Target: Response regulatory domain-containing protein, from Bacteria.
Target sequence: MLLSQKESLTILIIDDEHLILDIVSEMLNFLNHRAIVTSSAHDGIELFKQKRNEIDAIIVDLIMPDMNGKECYEELRKIDPHIPIVLSTGISDAGSKEGLKNLDVLGFLEKPYTLPQLESILNKIKTADS
Starting binder sequence, the first baseline: EELSEEEEEKIAKQIEEILEYILSFKEAVGVPEEFIEEFEDALDDLGHSYDEFIEAYEDGDPEAMLKAIGKPSKRIIRKLKNIFKRMPRKAKAQ

The predicted pose of the binder on its target:
Amino acid sequence: MLLSQKESLTILIIDDEHLILDIVSEMLNFLNHRAIVTSSAHDGIELFKQKRNEIDAIIVDLIMPDMNGKECYEELRKIDPHIPIVLSTGISDAGSKEGLKNLDVLGFLEKPYTLPQLESILNKIKTADS
Amino acid sequence: EELSEEEEEKIAKQIEEILEYILSFKEAVGVPEEFIEEFEDALDDLGHSYDEFIEAYEDGDPEAMLKAIGKPSKRIIRKLKNIFKRMPRKAKAQ
Repeated sequence: MLLSQKESLTILIIDDEHLILDIVSEMLNFLNHRAIVTSSAHDGIELFKQKRNEIDAIIVDLIMPDMNGKECYEELRKIDPHIPIVLSTGISDAGSKEGLKNLDVLGFLEKPYTLPQLESILNKIKTADS
Repeated sequence: EELSEEEEEKIAKQIEEILEYILSFKEAVGVPEEFIEEFEDALDDLGHSYDEFIEAYEDGDPEAMLKAIGKPSKRIIRKLKNIFKRMPRKAKAQ
């Protein structure tokens, strides 16, 4: 209870929109966290295999051209069944969450994220240690 | 630098997206009033629409900001990204 030993988190971002990668990186840096960004599902999965121990959580976009976010989630779970995963959604995706409710995810972030929303979901990770 | 209708719509959508992030950040952390000067230097090609853009920014209206920008371009996207990168610095200095 005294404190989490990990004040700064390293978050893997998997999103094919380079604008989003730039924006979320700046938001994470403002919150004193580090971002590792990847612009495709395949690159994100490969990087996670290589740097698993350095990554505290993953934010995965639902809509990507090479692999949808659910497929990406399933591949990531083959690598690490417990890592916190957040699913990122666009405004036009609002009605499609029904098939995703049974996934073991920390939560959903609807774009555009606000700083309080991002901070709130990441705080769930930091207070998990006892 | 001629754009097809499809390319213009995609770029306009990207511009509106970053405007929404700029406004969301402004609301969450606040920035000094002088931050408006960042838009003047970066978006000097808006011409007669600049006052409308600033009014929309102060009103928190991303659609009106997009309308004031007029013709979308990738250069505008780059300028807005640079403005967004400077917002955290200005907020902390306050």
The structures and binding outcomes described here are all computed; none has been measured in a laboratory.

Trial 1: positions 14, 28 and 29

What happens when the binder's first helix takes Gln14Leu, Ala28Asp and Val29Ser together?

Prediction: The variant is predicted to bind far worse, so the baseline stays. In the baseline, binder Ala28 packs against target Leu115 and Pro116, Val29 against target Phe30, and Gln14 only grazes target Leu19. The variant has no reliable modelled placement, so its new contacts cannot be read. A likely reason is that Asp28 and Ser29 bring charge and polarity to a greasy surface.

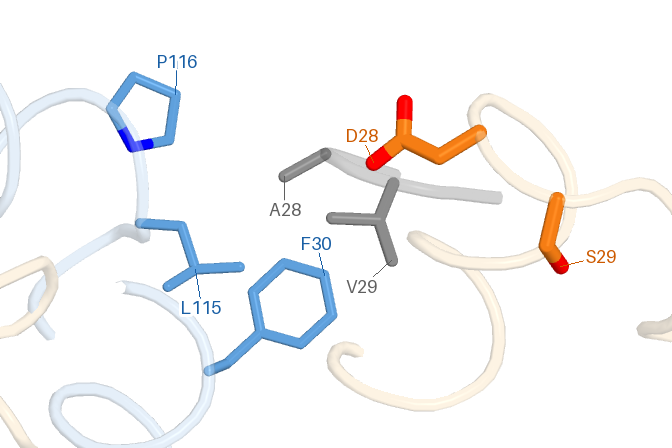
Close-up of Ala28Asp and Val29Ser laid onto the earlier design's pose, with old side chains gray, new ones orange, and target Phe30, Leu115 and Pro116 blue. These views use one predicted model apiece and draw its polar contacts as dashes; the text goes by what most predictions agree on, which may be fewer bonds.

Trial 2: positions 20, 21 and 28

Still on helix 1, what do Glu20Gln, Tyr21Ile and Ala28Ser do?

Prediction: Computed binding goes down, and the baseline is kept. Binder Tyr21 starts with broad contacts, to target Ile20, Ile23, Met27, Pro112 and Tyr113. Glu20 rests on Pro112, and Ala28 on Leu115 and Pro116. The variant's pose is too uncertain to show what replaces them. Ile21 is smaller than tyrosine and probably cannot cover so wide a patch, though the three substitutions are not separated.

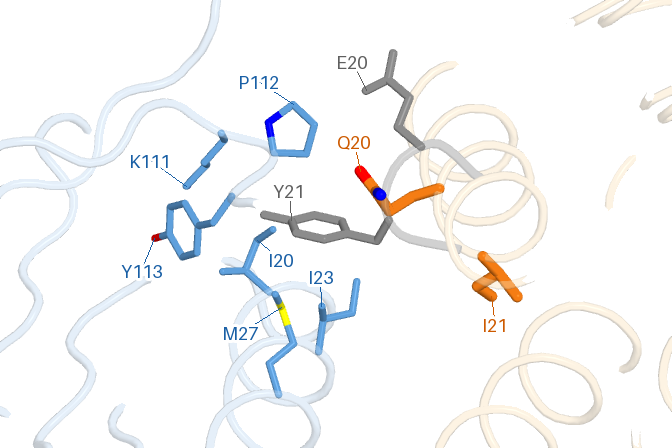
Close-up of Tyr21Ile and Glu20Gln laid onto the earlier design's pose, with target Ile20, Ile23, Met27, Lys111, Pro112 and Tyr113.

Trial 3: positions 24, 84 and 88

What if helix 1 takes Ser24Arg while helix 5 takes Phe84Thr and Pro88Met?

Prediction: This variant is predicted to bind far worse; the baseline does not change. Binder Phe84 packs on target Ile23, Glu26 and Met27, Pro88 packs on Phe30, and Ser24 lightly touches Tyr113 and Thr114. None of these can be followed into the variant, whose placement is unsettled. Thr84 is much smaller than phenylalanine, which plausibly leaves target Ile23 and Met27 poorly covered.

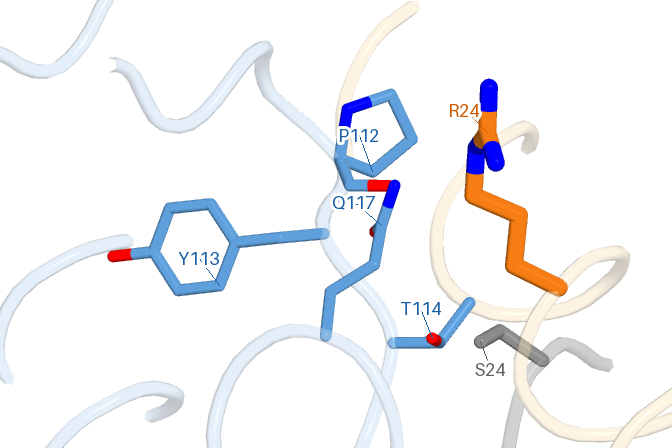
Close-up of Ser24Arg, with target Pro112, Tyr113, Thr114 and Gln117.

Trial 4: positions 17 and 81

Can Glu17Phe on helix 1 be paired with Lys81Gln on helix 5?

Prediction: Computed binding goes down, and the pair is not carried forward. Binder Glu17 packs on target Ile20 but lies near target Glu17, a like charge. Lys81 packs on target Leu19 and forms a salt bridge with Asp22. The model gives no dependable view of the new contacts. Uncharged Gln81 cannot form that salt bridge, which may outweigh any gain from removing the like charge.

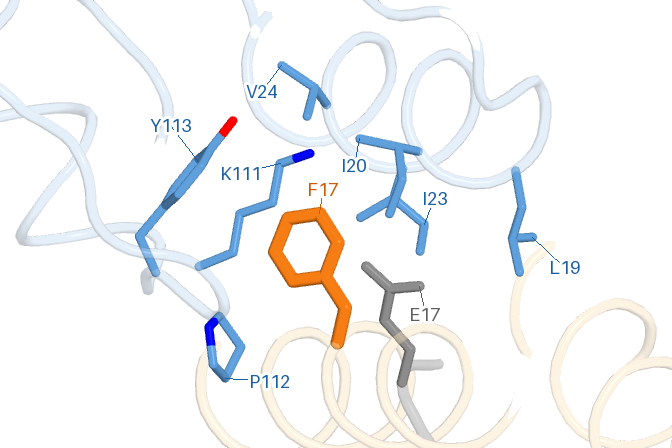
Close-up of Glu17Phe, with target Leu19, Ile20, Ile23, Val24, Lys111, Pro112 and Tyr113.

Trial 5: positions 17, 20 and 21

What if Glu17Phe returns, now beside Glu20Thr and Tyr21Val, with Lys81 left in place?

Prediction: The variant is predicted to bind far better and becomes the baseline. Binder Phe17 now packs on target Ile20, Ile23, Pro112 and Tyr113, where Glu17 reached only Ile20. Thr20 keeps its contact with Pro112, while Val21 narrows to Ile23 and Met27. Nearby, Gln14 gains Leu19, Glu16 gains Pro112 and Ser24 gains Thr114, while Ile18 loses Leu19. A large nonpolar ring probably suits this greasy patch, but the credit belongs to the set.

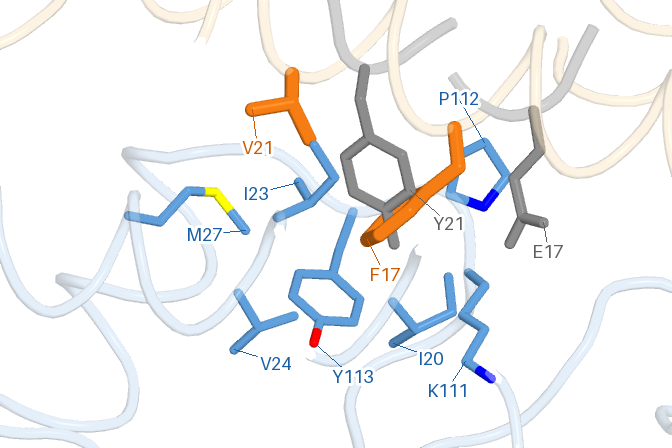
Close-up of Tyr21Val and Glu17Phe, with target Ile20, Ile23, Val24, Met27, Lys111, Pro112 and Tyr113.

Trial 6: positions 37, 84 and 85

What do Glu37Asp on helix 2 and Phe84Ile and Lys85Arg on helix 5 change?

Prediction: Computed binding stays about level, so the baseline stands. Binder Ile84 holds the same target residues as Phe84, Ile23 and Glu26. Arg85 touches Asp22 and Glu26 only lightly, where Lys85 packs on Glu26, and position 37 meets nothing before or after. Ala28, Met87 and the backbone of Lys90 gain contacts with Phe30, but Val29 loses its own and Arg89 loses a salt bridge with Glu26. These gains and losses may roughly cancel.

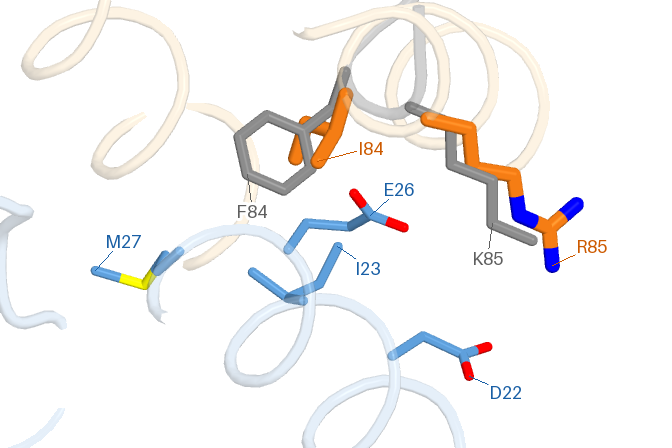
Close-up of Phe84Ile and Lys85Arg, with target Asp22, Ile23, Glu26 and Met27.

Trial 7: positions 17 and 24

On helix 1, can Phe17Ile and Ser24His replace what is there?

Prediction: The pair is predicted to bind far worse and is dropped. Binder Phe17 packs on target Ile20, Ile23, Pro112 and Tyr113. Ser24 packs on Thr114, and its side chain hydrogen-bonds to the backbone of Leu115. No trustworthy pose shows what survives. Ile17 is greasy but lacks the aromatic ring, and His24 is far bulkier than serine; either could be the cause.

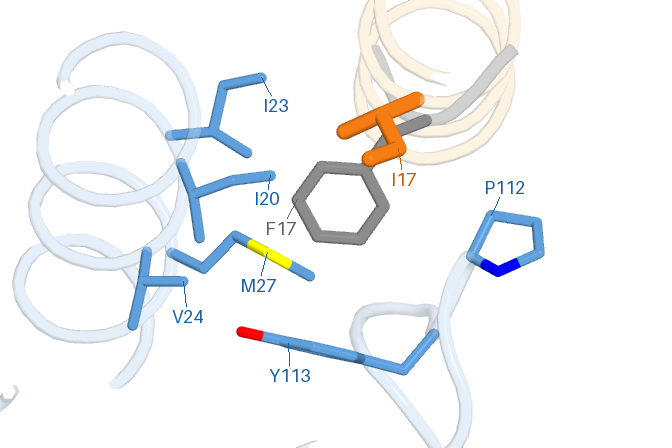
Close-up of Phe17Ile, with target Ile20, Ile23, Val24, Met27, Pro112 and Tyr113.

Trial 8: positions 16, 25 and 91

What follows from Glu16Gln and Phe25Gln on helix 1 with Ala91Ile on helix 5?

Prediction: Computed binding falls, and the baseline remains. Binder Gln16 still packs on target Pro112. Gln25 keeps Phe30 and Leu115 but loses Met27, and Ile91 loses the contact Ala91 has with Phe30. Lys10 gains packing on target Glu17. The polar Gln25 is probably a poorer partner for these greasy residues than phenylalanine.

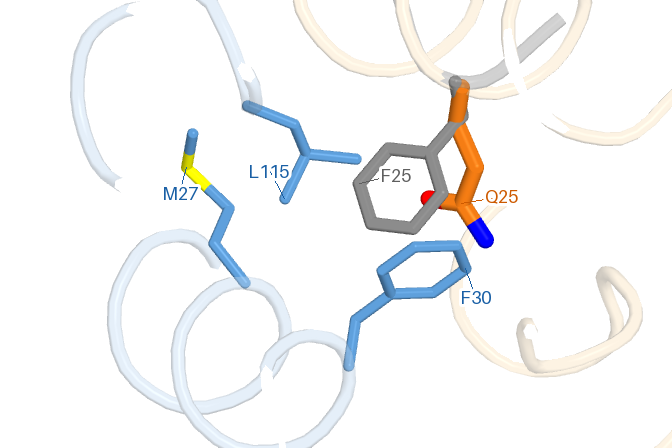
Close-up of Phe25Gln, with target Met27, Phe30 and Leu115.

Trial 9: positions 17, 29 and 84

How does the binder fare with Phe17Ala, Val29Asn and Phe84Val?

Prediction: It is predicted to bind far worse, leaving the baseline in place. In the baseline, Phe17 covers target Ile20, Ile23, Pro112 and Tyr113, Val29 meets Phe30, and Phe84 meets Ile23 and Glu26. The variant's placement is not dependable enough to compare. All three substitutions remove greasy surface, which is a likely cause, though their shares are unknown.

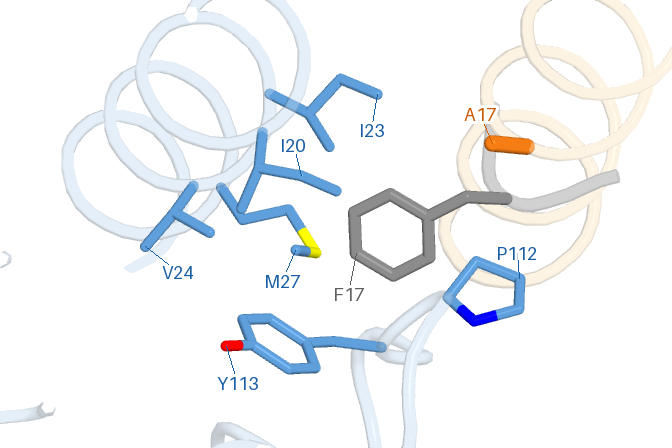
Close-up of Phe17Ala, with target Ile20, Ile23, Val24, Met27, Pro112 and Tyr113.

Trial 10: positions 14, 24 and 25

What do Gln14Val, Ser24Gln and Phe25Tyr do along helix 1?

Prediction: Computed binding drops by a large margin, and none of the three is kept. Binder Gln14 packs on target Leu19, Ser24 holds Thr114 and the backbone of Leu115, and Phe25 packs on Met27, Phe30 and Leu115. Their replacements have no clear modelled position. Tyrosine keeps the ring but adds a polar hydroxyl, perhaps unwelcome among greasy neighbors; the larger Gln24 could equally be at fault.

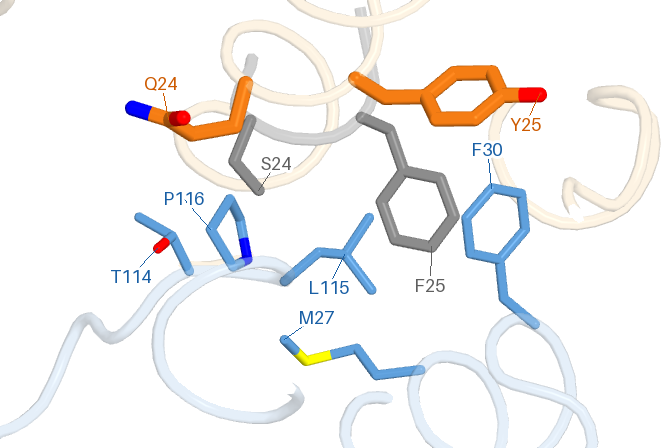
Close-up of Phe25Tyr and Ser24Gln, with target Met27, Phe30, Thr114, Leu115 and Pro116.

Trial 11: positions 24 and 49

What if Ser24Asp on helix 1 comes with Ser49Val in a loop?

Prediction: The variant is predicted to bind far worse, and the baseline holds. Binder Ser24 packs on target Thr114 and hydrogen-bonds to the backbone of Leu115, while Ser49 has no steady target contact. The new pose is unresolved. Suspicion falls on Asp24, which is larger than serine and charged, although Ser49Val is not ruled out.

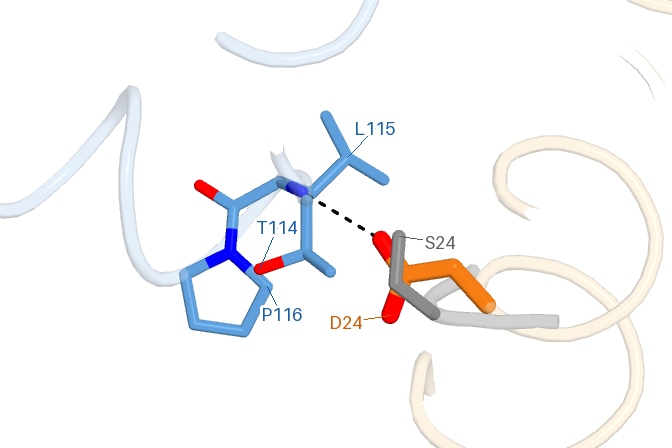
Close-up of Ser24Asp, with target Thr114, Leu115 and Pro116.

Trial 12: positions 17, 25 and 85

Can Phe17Met and Phe25Leu on helix 1 work alongside Lys85Arg on helix 5?

Prediction: Computed binding goes far down, so the baseline is unchanged. Binder Met17 keeps target Ile23, Pro112 and Tyr113 but loses Ile20. Leu25 keeps only Phe30, losing Met27 and Leu115. Arg85 adds a salt bridge with Glu26 to its packing there, while Arg89 loses its own. Both helix 1 replacements are greasy but not aromatic, which hints that the rings matter.

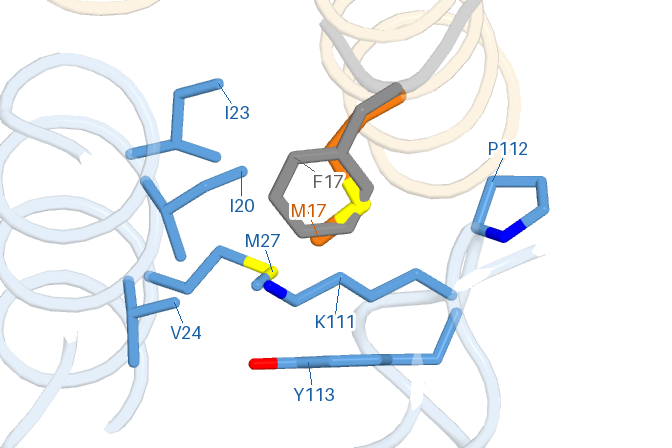
Close-up of Phe17Met, with target Ile20, Ile23, Val24, Met27, Lys111, Pro112 and Tyr113.

Trial 13: positions 48, 85 and 88

With both phenylalanines intact, what do His48Gly in a loop and Lys85Arg and Pro88Ala on helix 5 do?

Prediction: The variant is predicted to bind better and is the new baseline. Binder Arg85 packs on target Glu26 as Lys85 does, and adds a salt bridge. Ala88 brushes Phe30, and position 48 stays clear of the target. Elsewhere, Ile18 gains Leu19, and Lys92 gains packing on Asn29 and a side-chain hydrogen bond to its backbone. The added contacts near Glu26 and Asn29 may help, but no single substitution can be credited.

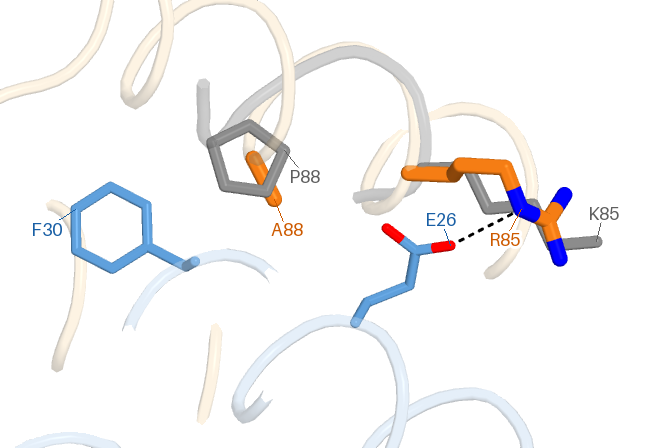
Close-up of Lys85Arg and Pro88Ala, with target Glu26 and Phe30.

Trial 14: positions 77 and 81

What happens when helix 5 takes Ile77Ser and Lys81Tyr?

Prediction: Computed binding goes up, and this variant becomes the baseline. Binder Tyr81 keeps packing on target Leu19 and Asp22 and adds Ile23 and Glu26. It gives up the Lys81 salt bridge with Asp22, but Arg78 now forms one. Ser77, like Ile77, barely reaches Leu19. Gln14 gains a hydrogen bond to target Glu17; Phe17 trades Ile23 for Val24, Ile18 loses Leu19 and Phe84 loses Ile23. Tyr81's broader packing is a plausible reason, not an isolated one.

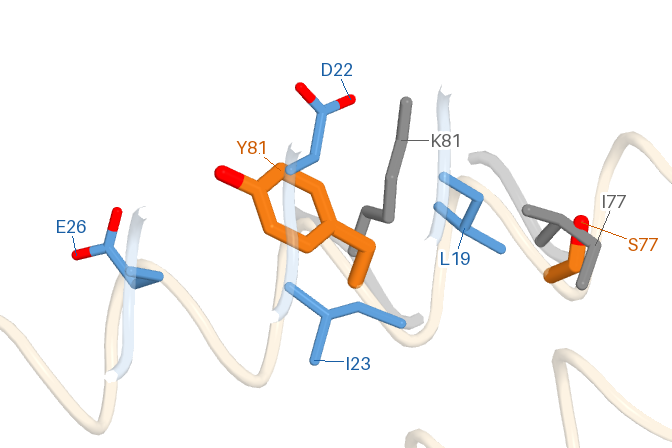
Close-up of Lys81Tyr and Ile77Ser, with target Leu19, Asp22, Ile23 and Glu26.

Trial 15: positions 17, 29 and 62

What do Phe17His and Val29Glu on helix 1 and Pro62Val on helix 4 do?

Prediction: The variant is predicted to bind far worse, and the baseline is retained. Binder Phe17 packs on target Ile20, Val24, Pro112 and Tyr113, and Val29 on Phe30; His17 and Glu29 hold no steady target contact. Position 62 has none in either design. Glu16 also loses Pro112, and Lys92 loses Asn29. Polar His17 and charged Glu29 probably suit these greasy spots poorly.

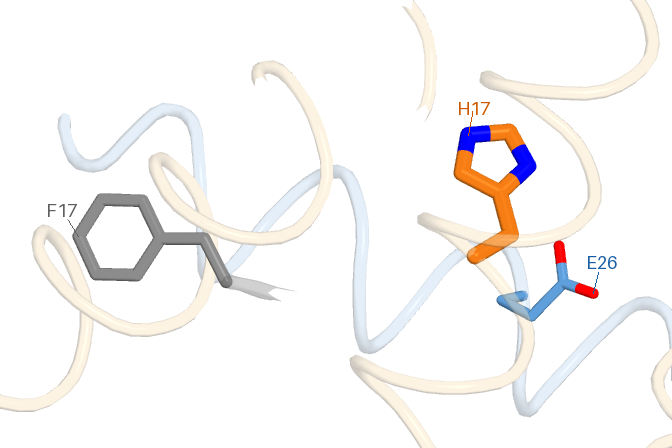
Close-up of Phe17His, with the old binder laid onto the new pose and target Glu26 drawn.

Trial 16: positions 81 and 91

On helix 5, what do Tyr81Gln and Ala91Lys do?

Prediction: Computed binding goes down, and neither is adopted. Binder Gln81 keeps target Leu19 and Ile23 but loses Asp22 and Glu26. Lys91 packs on Phe30, which Ala91 barely reaches. Phe17 and Phe84 gain Ile23, and Ile18 gains Leu19, yet Arg78 loses its salt bridge with Asp22 and Lys92 its hydrogen bond to Asn29. Losing these polar links may explain the drop.

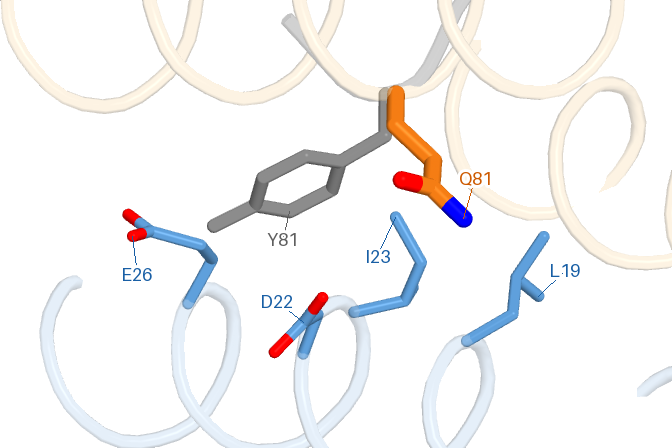
Close-up of Tyr81Gln, with target Leu19, Asp22, Ile23 and Glu26.

Trial 17: positions 10 and 81

And if Tyr81Gln is joined instead by Lys10Arg on helix 1?

Prediction: Computed binding is essentially unchanged, and the baseline stays. Binder Gln81 packs on target Leu19 and Asp22 and hydrogen-bonds to Asp22, but loses Ile23 and Glu26. Arg10 only skims target Glu17, where Lys10 packs. Phe17 gains Ile23, Ile18 gains Leu19 and Phe25 gains Met27, while Arg78 loses its salt bridge and Gln14 its hydrogen bond. The new link to Asp22 may offset part of the loss.

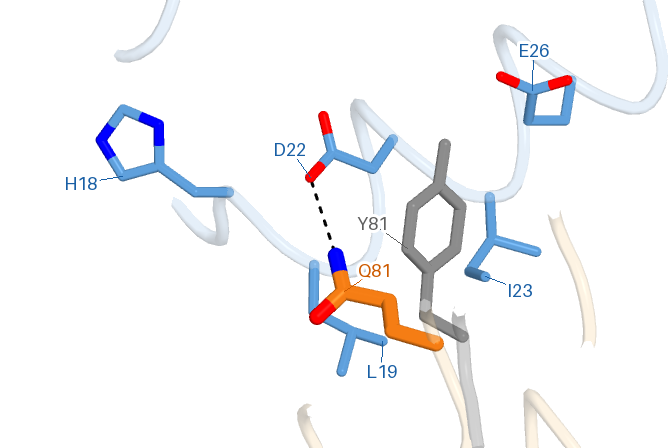
Close-up of Tyr81Gln, with target His18, Leu19, Asp22, Ile23 and Glu26.

Which design is the overall best?

It is the baseline set in trial 14, predicted to bind far better than the starting design.
Final binder sequence: EELSEEEEEKIAKQIEFILTVILSFKEAVGVPEEFIEEFEDALDDLGGSYDEFIEAYEDGDPEAMLKAIGKPSKRISRKLYNIFRRMARKAKAQ

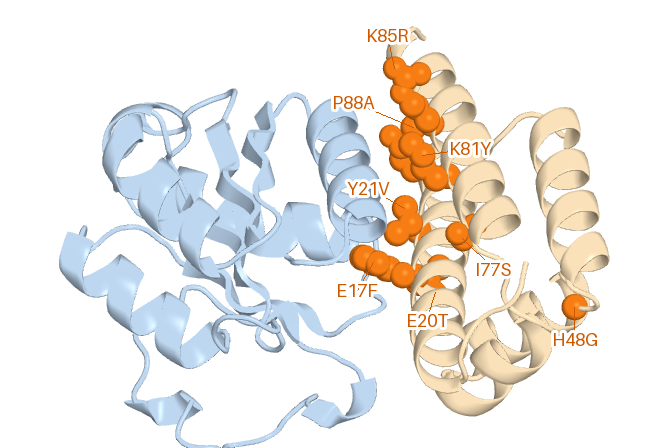
The whole final complex, with the target pale blue, the binder pale orange, and the side chains that differ from the start shown as orange spheres.

What does this target want from a binder?

The predictions favor two binder helices, 1 and 5, that match greasy side chains to greasy target surface and place polar ones at its edges. On helix 1, position 17 favors phenylalanine, against target Ile20, Val24, Pro112 and Tyr113. Isoleucine, alanine, methionine and histidine all appear in far worse variants, though never alone. Position 25 also favors phenylalanine, against Phe30 and Leu115; variants with glutamine, tyrosine or leucine all fare worse. Position 29 favors valine over the polar or charged residues tried, and position 28 favors alanine over aspartate or serine.

Position 24 favors a small serine, which reaches Thr114 and the backbone of Leu115. Every variant with a larger residue there is far worse, again with other substitutions present. Gln14 is best left polar: both variants with a greasy residue there do far worse.

On helix 5, position 84 favors a large greasy side chain. Isoleucine is tolerated, while variants with threonine or valine fall far behind. Position 81 is less settled: tyrosine arrives with a gain, yet glutamine costs something in one pairing and nothing clear in another. Arginines at 78 and 89 suit the acidic Asp22 and Glu26. Arg85 packs on Glu26 too, but its own effect is unclear, since its variants range from far worse to better.

The predictions advise against charge or polarity facing Phe30 and Leu115, bulk at position 24, and shrinking the phenylalanines at 17 and 84.